Interface edits in an antibody Fv against a Prevotellaceae glycoside hydrolase

The target is a glycoside hydrolase family protein from Prevotellaceae, possibly a single domain: MSDNHQLQRGERFTANMIERQADSLLRADLWKCFEHFKGYGKDALLLTLLAYNVGVGRLLGYGKHQKSKLLRKIEAGDRSFYREYVSFCRYKGKVLSGLVKRRQVEFVLFYIP

The starting Fv, numbered sequentially along each chain (H: heavy, L: light, target residues unprefixed): VH: EVQLVESGGGLVQPGKSLKLSCEASGFTFSNSFMHWVRQAPGRGLESVAYINNIGSYTKYADAVKGRFTVSRDNAKNLLFLQMNILKSEDTAMYYCARVEQAEFYWGQGTMVTVSS VL: DIQMTQSPSSLPASLGDRVTINCQASQDIGDNLNWYQQKPGKAPKLLIYYADELADGVPSRFSGSGSGRDSSFTISSLESEDIGSYYCQQSYGLFRTFGPGTKLEIK

In silico complex, binder last:
Amino acid sequence: MSDNHQLQRGERFTANMIERQADSLLRADLWKCFEHFKGYGKDALLLTLLAYNVGVGRLLGYGKHQKSKLLRKIEAGDRSFYREYVSFCRYKGKVLSGLVKRRQVEFVLFYIP
Amino acid sequence: EVQLVESGGGLVQPGKSLKLSCEASGFTFSNSFMHWVRQAPGRGLESVAYINNIGSYTKYADAVKGRFTVSRDNAKNLLFLQMNILKSEDTAMYYCARVEQAEFYWGQGTMVTVSS
Amino acid sequence: DIQMTQSPSSLPASLGDRVTINCQASQDIGDNLNWYQQKPGKAPKLLIYYADELADGVPSRFSGSGSGRDSSFTISSLESEDIGSYYCQQSYGLFRTFGPGTKLEIK
């Protein structure tokens, strides 16, 4: 995750500076995501992690995109949203088994019943 | 089966305080996001306060910010609105509302009249 | 806060008329918009959700459209039971806000 953000900005640093800047940029990016989801109670951390990985717009909707079924279930108090969470498993249009496993692990670690 | 029952309304003088309650049943209250919504006589609906399922985040309309506090007791299935420094413009029917996907589910409301 | 406006504020109409109510948000809300009907002394009732989806049990003469900042609500042929006030509500944010309402009256 942090590699994509750091490399996309095109900055070049020593190994120590790269690690410090990457950590600082990661924390800033995480806070930006958290600001969108801090109001989601039990699921604020889970949603922040997901949005950091897939983008806030995939969850909240924007323009012609609807608010995700994941968020609609959470807001309705429907705790049966495992399948909706794991469904965020595509990269460049394709389902990747590695992303499926990652979503499953994230859910186990951060889901609060 | 879903029920929301507001109580605690009444006639109060300006500057005084009042606490509204909402008792929830027929659903898992501790999973639900809740609002307080008011409607002054002959006027439109106004969202007053929001509280998430665990009570860790709240939001208020500008008109009531600093005077009203929303809270919940998930063990007792109760939602509260503490209203301090009441003004005549706070006169309204107050509804508690449950978020259900795209919509609100509404209680019947409790009337608050602020008059000298 | 996402501010909502509505027009007209008052709408006298005859039975059988096609009635249209407009709603505008202060920011892009996509299709995260609901329409409620409120009859005097009653709690509001959901008619339309996600801009254009008809709620269960709501007659097909009711419809909605729109996305982004602009939405509209239509009754294709007004019936006497449609008297009341109509509110749009944005459901994009956690703190959901309403338009000021449109009072629909039969002439």

Every structure and effect here comes from comparing computed predictions, not from measurement.

1. H:N52H and L:Y92W come together. H:N52 hydrogen-bonds to the G39 backbone and rests on G41, while L:Y92 bonds to K67 through its main chain. The pair greatly weakens predicted binding, so the starting design remains the parent. The mutant has no reliably modelled pose, which leaves no contacts to read. Either larger side chain might crowd its target loop.

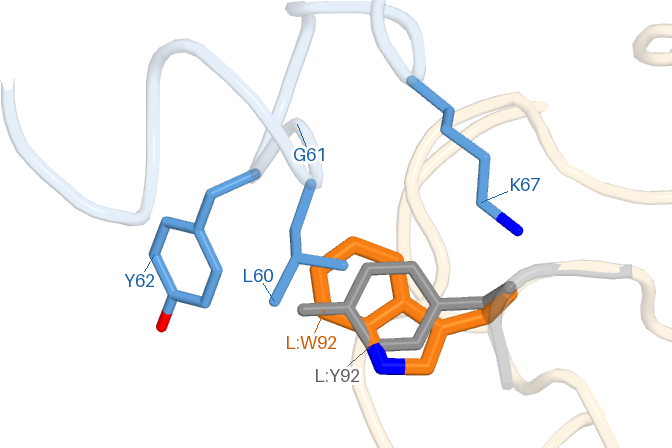
L:Y92W laid onto the parent's pose, with the old side chain gray, the new one orange and target residues L60, G61, Y62 and K67 blue. The close-ups each come from a single predicted structure, whose polar contacts are dashed; the text goes by what most predictions agree on, which may be fewer bonds.

2. L:D31K reverses the charge of a CDR-L1 residue that lies against Q66 and hydrogen-bonds to it. The way I see it, this is a predicted gain for binding, and the mutant becomes the parent. The lysine runs along K64, H65 and Q66, with a main-chain bond to the H65 backbone. L:D28 picks up Y62 and G63, and L:N32 meets Q66, though H:N53 loses its bond to K42. I suspect the long side chain helps CDR-L1 settle along this stretch.

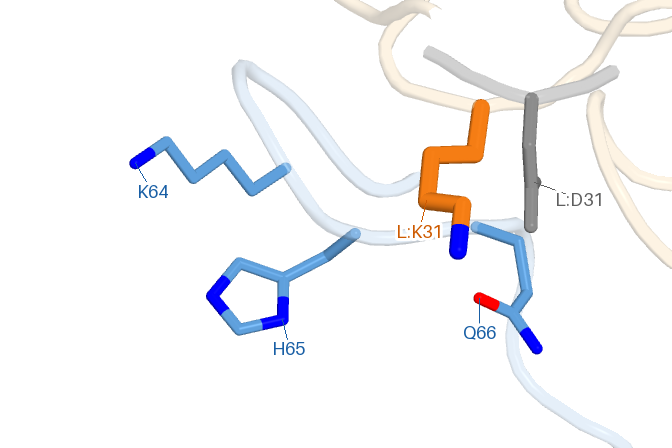
L:D31K beside target residues K64, H65 and Q66.

3. L:L94K replaces a CDR-L3 leucine nestled against G39, Y40 and E75. With the lysine in place, predicted binding falls sharply, and the leucine stays. The new side chain keeps G39 and Y40 and bonds to the H36 backbone, but leaves E75 instead of pairing with it. This spot probably suits a compact hydrophobic group, which costs less to bury than a charge.

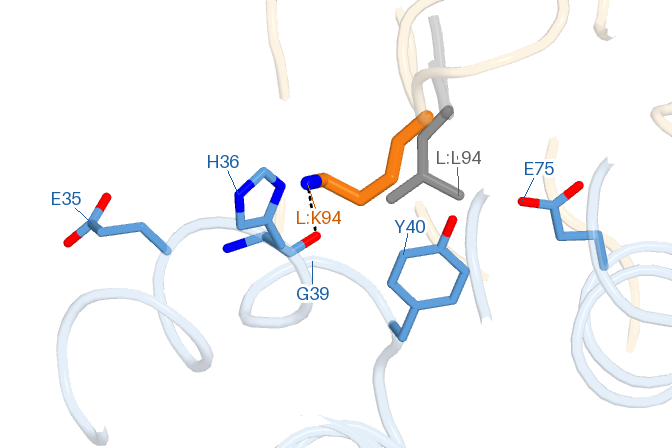
L:L94K with target residues H36, G39, Y40 and E75.

4. H:Y57H changes a CDR-H2 ring lying on K38 and G39, and L:R96D changes an arginine that forms a salt bridge with E75 close to K67. This mutant is predicted to be a far weaker binder than the parent and is dropped. Its placement on the target is uncertain. Aspartate could repel E75 and histidine could cover the loop less well, but I cannot separate the two.

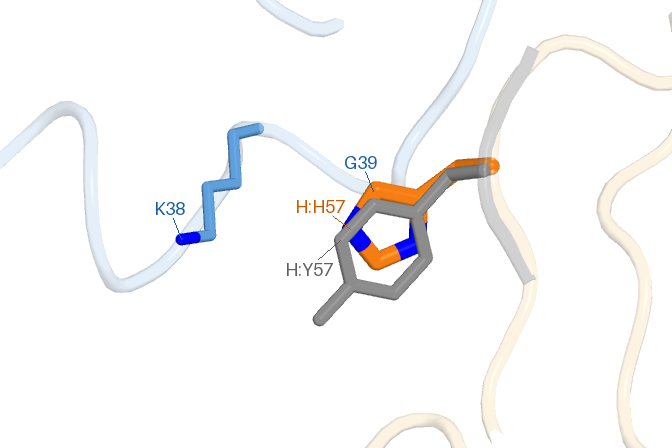
H:Y57H superposed on the parent's pose, near target K38 and G39.

5. H:N52M and H:N53E alter neighbors in CDR-H2. The first asparagine bonds to the G39 backbone, while the second only grazes Y40, G41, K42 and R79. Together the edits severely weaken modelled binding, and neither is kept. Methionine lies against G39 and G41, glutamate touches G41, and H:I54 slips off that glycine. A plausible cause is that methionine cannot reproduce the amide's hydrogen bond, though the new acid may also contribute.

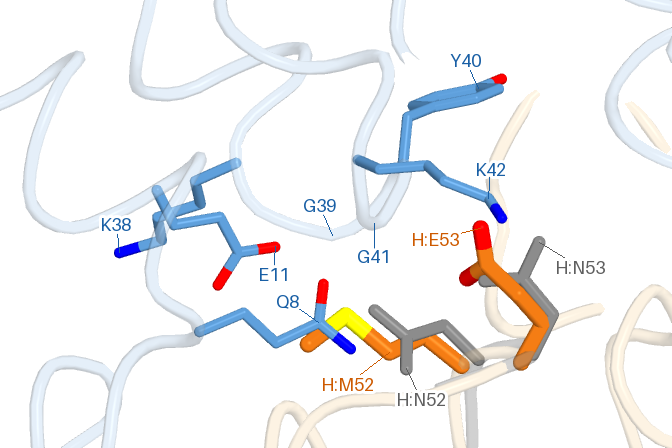
H:N52M and H:N53E near target G39, Y40, G41 and K42, with the parent laid onto the mutant's pose.

6. H:Y57T, on its own, removes the ring covering K38 and G39. I read this as a large loss for predicted binding, so the tyrosine stays. No trustworthy pose emerges. My inference is that a short, branched threonine cannot replace a broad aromatic face laid over a lysine's aliphatic stem and an exposed glycine.

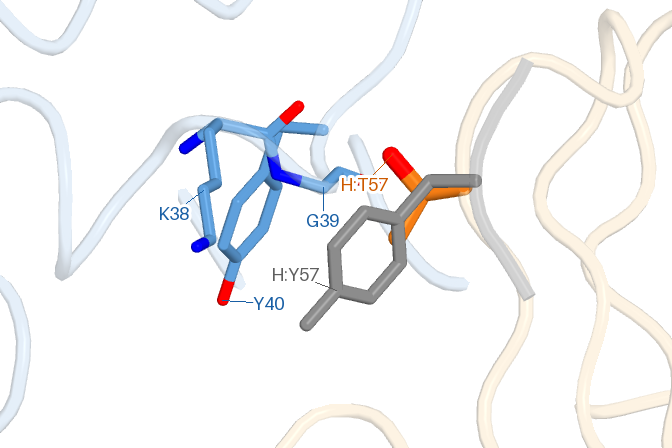
H:Y57T placed on the parent's pose, beside target K38, G39 and Y40.

7. H:Q101E changes a CDR-H3 glutamine touching A76, and L:S91Q changes a CDR-L3 serine whose backbone bonds to K67. With both in place, predicted binding rises, and this becomes the parent. The glutamate forms a salt bridge with K69 and leans on R72, although it also approaches the acidic D78. L:Q91 keeps the same backbone bond. The new charge pair is the tempting explanation, but neither edit is tested alone.

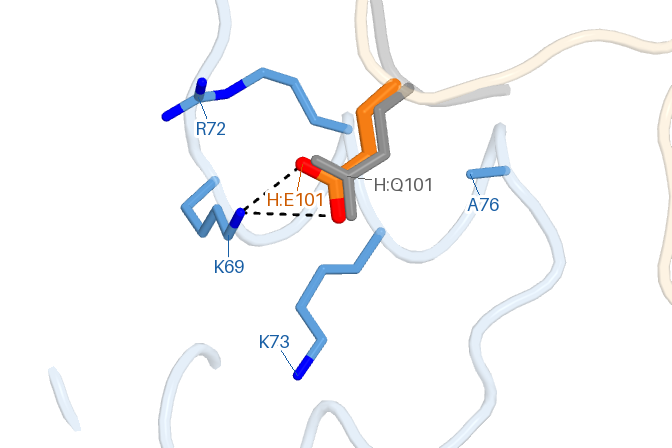
H:Q101E among target residues K69, R72, K73 and A76.

8. H:N53D puts an acid in place of an amide that only brushes G41, K42 and R79. The mutant is expected to bind more weakly than the parent and is set aside. The aspartate now rests against K42, and H:E101 moves clear of D78. Neither change looks harmful, so the contacts do not explain the result.

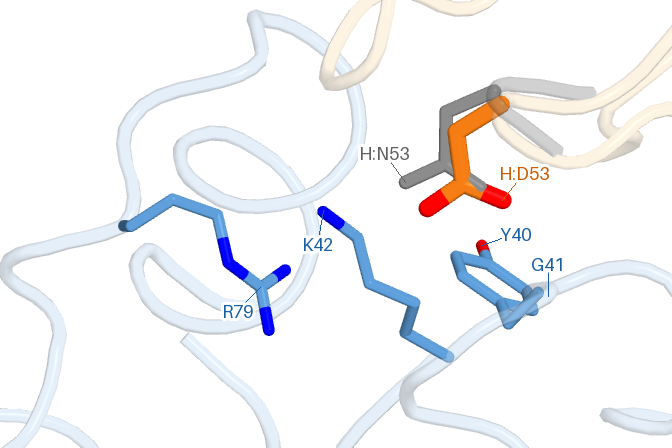
H:N53D with target residues Y40, G41, K42 and R79.

9. H:E103G removes a CDR-H3 side chain with no persistent target contact. Alongside it, L:N32H replaces an asparagine that bonds to the L60 and K67 backbones and touches Q66 and K67. The combination improves predicted binding and is carried forward. Histidine holds only K67, still bonding to its backbone, and L:D28 lets go of Y62 and G63. Across the interface, H:S30 and H:N53 gain bonds to K42, H:N52 meets G41, and H:E101 draws away from D78. The Fv seems to reseat toward the K42 loop, and either edit could be responsible.

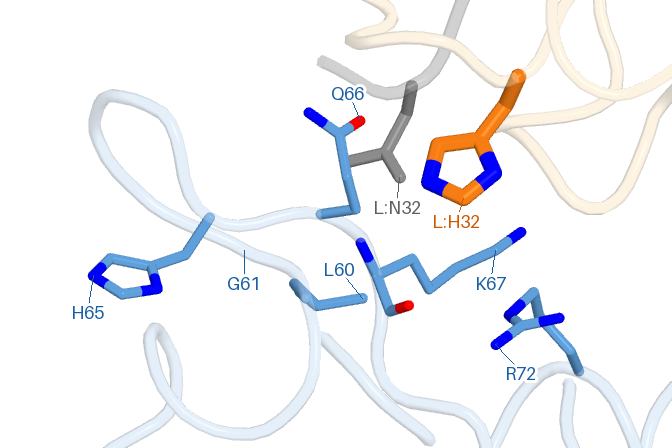
L:N32H near target residues L60, Q66 and K67.

10. H:N52Y replaces the asparagine that bonds to G39 and touches G41, while L:H32Q replaces the histidine holding K67. To my eye, this is a heavy loss for modelled binding, and the parent stands. Tyrosine touches both glycines without the backbone bond, and H:S30 and H:N53 lose their bonds to K42. New bonds from L:Q32 to Q66 and L:Y50 to R72 do not compensate. Every larger replacement for H:N52 accompanies a steep drop, suggesting a tight polar site, though each comes with a second edit.

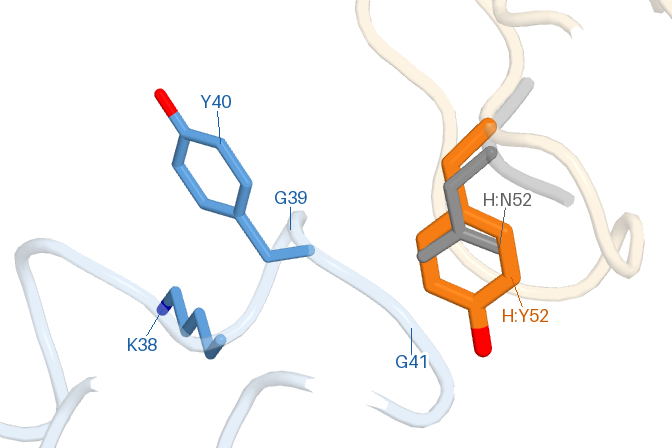
H:N52Y against target residues K38, G39, Y40 and G41.

11. H:N31K alters a CDR-H1 asparagine that hydrogen-bonds to K42 and sits against G77 and R79. With lysine here, computed binding falls, and the edit is discarded. The G77 and R79 contacts survive, but both this residue and H:S30 lose their bonds to K42. Lysine's side chain cannot accept a hydrogen bond, and its charge is probably unwelcome between K42 and R79.

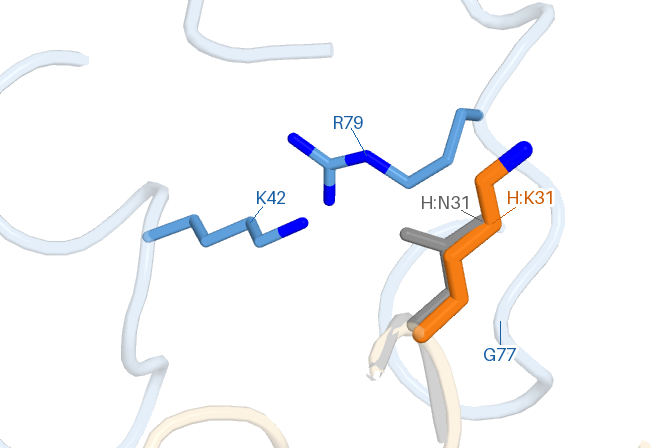
H:N31K with target residues K42, G77 and R79.

12. H:F33L shrinks a CDR-H1 side chain pressed against Y40 and E75. The mutant is a weaker predicted binder than the parent, which keeps its phenylalanine. Leucine reaches E75 but not Y40. The H:N52 bond to G39 also goes, as does the packing of L:Y92 against K67. Hydrophobicity alone seems insufficient, and the ring's reach to Y40 may steady the surrounding contacts.

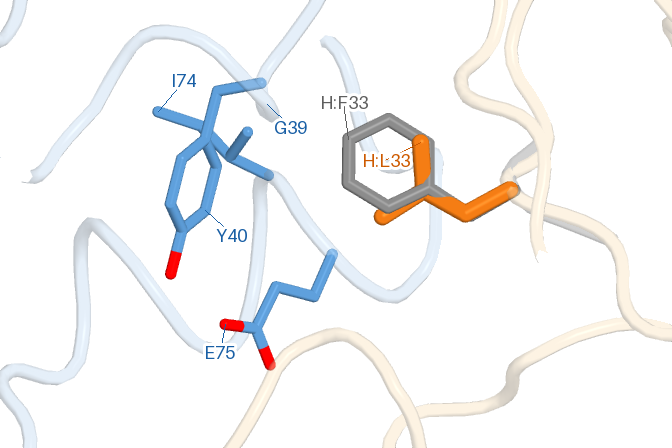
H:F33L beside target residues G39, Y40, I74 and E75.

13. H:Y50F and H:S56A each remove a hydroxyl from CDR-H2. The tyrosine bonds to the G39 backbone, and the serine just skims G41. The edits have essentially no effect on predicted binding, and the parent is retained. Phenylalanine makes only glancing contact with G39, and alanine has no lasting partner. The tyrosine's bond looks dispensable, perhaps because it does little more than replace a bond to water.

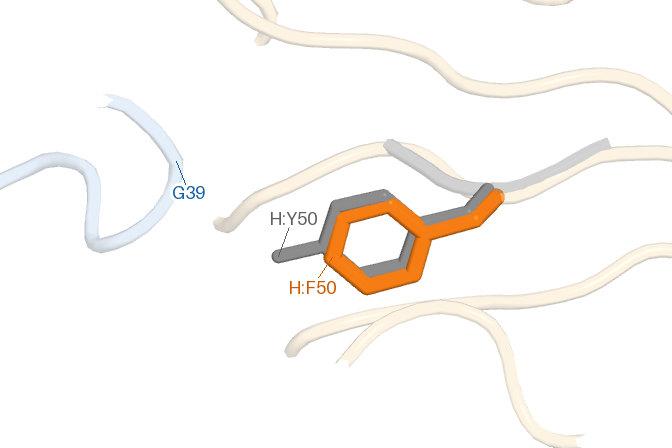
H:Y50F next to target residue G39.

14. H:V99H and L:R96H change two partners of E75, the CDR-H3 valine that touches it and the CDR-L3 arginine that pairs with its charge. I see a predicted loss for binding here, and neither edit is adopted. H:H99 still touches E75, but L:H96 makes no sustained contact. H:N52 loses its G39 bond and L:Y92 its packing against K67. The missing salt bridge, the bulkier residue at H:99, or both could account for it.

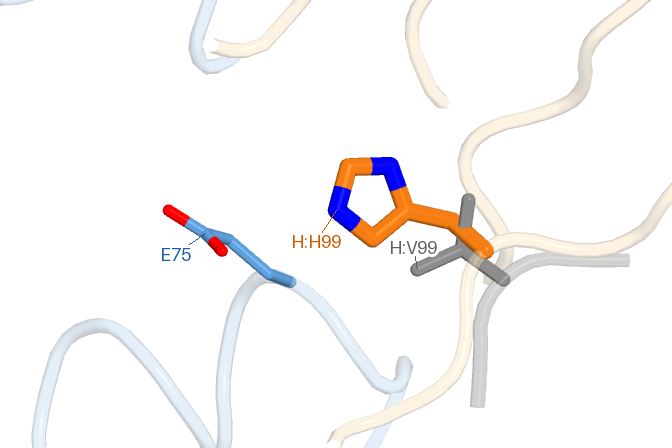
H:V99H next to target residue E75.

15. H:E101K reverses a glutamate that in this parent pairs with R72, and L:R96H again replaces the arginine paired with E75. With both in place, predicted binding stays about level, so the parent is unchanged. The lysine touches A76 and forms a salt bridge with D78, while L:H96 and H:V99 are disengaged from E75. The new bridge may offset the lost ones, or the arginine may matter less than its contacts suggest.

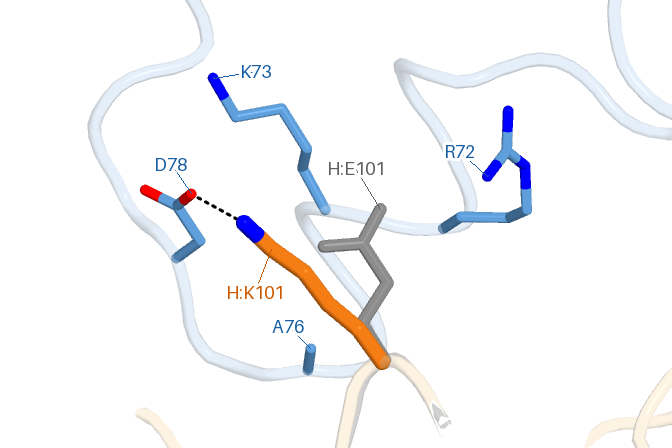
H:E101K among target residues R72, K73, A76 and D78.

16. H:F33P puts proline in place of the ring lying on Y40 and E75. This mutant is modelled as a much weaker binder than the parent and is not kept. Proline retains only E75. The bonds from H:S30 to K42 and H:Y50 to G39 disappear, along with the H:N52 contact with G41. As with leucine, Y40 is left uncovered, and proline's constrained backbone may deepen the loss by distorting CDR-H1.

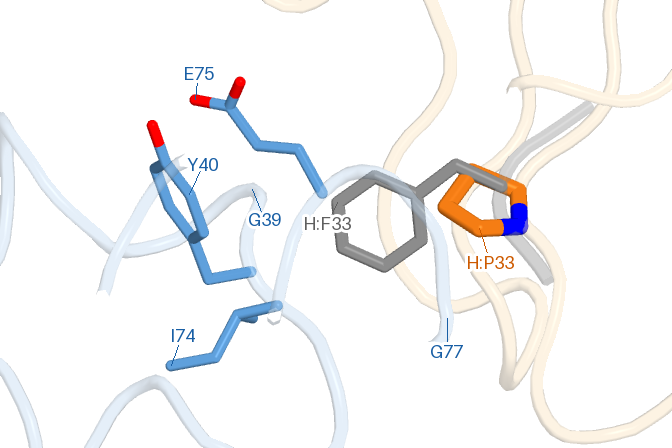
H:F33P with target residues G39, Y40, E75 and G77.

The best design overall is mutant 9, which carries H:Q101E, H:E103G, L:D31K, L:N32H and L:S91Q. Its interface is confidently modelled, and it is predicted to bind far better than the start.

Its sequence: VH: EVQLVESGGGLVQPGKSLKLSCEASGFTFSNSFMHWVRQAPGRGLESVAYINNIGSYTKYADAVKGRFTVSRDNAKNLLFLQMNILKSEDTAMYYCARVEEAGFYWGQGTMVTVSS VL: DIQMTQSPSSLPASLGDRVTINCQASQDIGKHLNWYQQKPGKAPKLLIYYADELADGVPSRFSGSGSGRDSSFTISSLESEDIGSYYCQQQYGLFRTFGPGTKLEIK

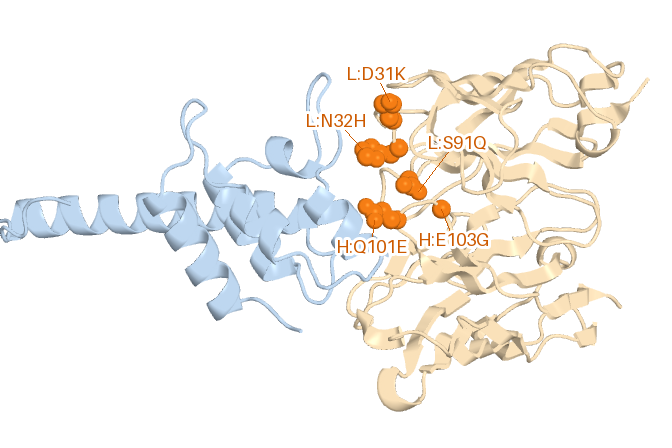
The whole final complex, with the target pale blue, the binder pale orange and side chains that differ from the start as orange spheres.

The predictions favor a binder that closely covers the target loop from K38 to K42. The clearest preferences, each from single edits, are aromatic rings at H:33 against Y40 and at H:57 over K38 and G39, plus a hydrophobic leucine at L:94. Small neutral amides suit H:31 and H:53 beside K42, and probably H:52 at the G39 backbone. The hydroxyl of H:Y50 appears optional.

On the Q66 and K67 loop, the models prefer lysine to aspartate at L:31, while L:H32 and the backbones of L:Q91 and L:Y92 hold K67. Glutamate at H:101 finds a basic partner in K69 or R72, although its benefit, like those of L:Q91, L:H32 and H:G103, is seen only in a paired edit. H:V99 and L:R96 suit E75, but the arginine can give way to histidine when a lysine at H:101 reaches D78.

The predictions argue against shrinking the rings at H:33 and H:57, placing proline at H:33, adding bulk at H:52, and introducing lysine at L:94 or H:31 or an acid at H:53. An opposite charge nearby on the target is not enough to justify a charged side chain.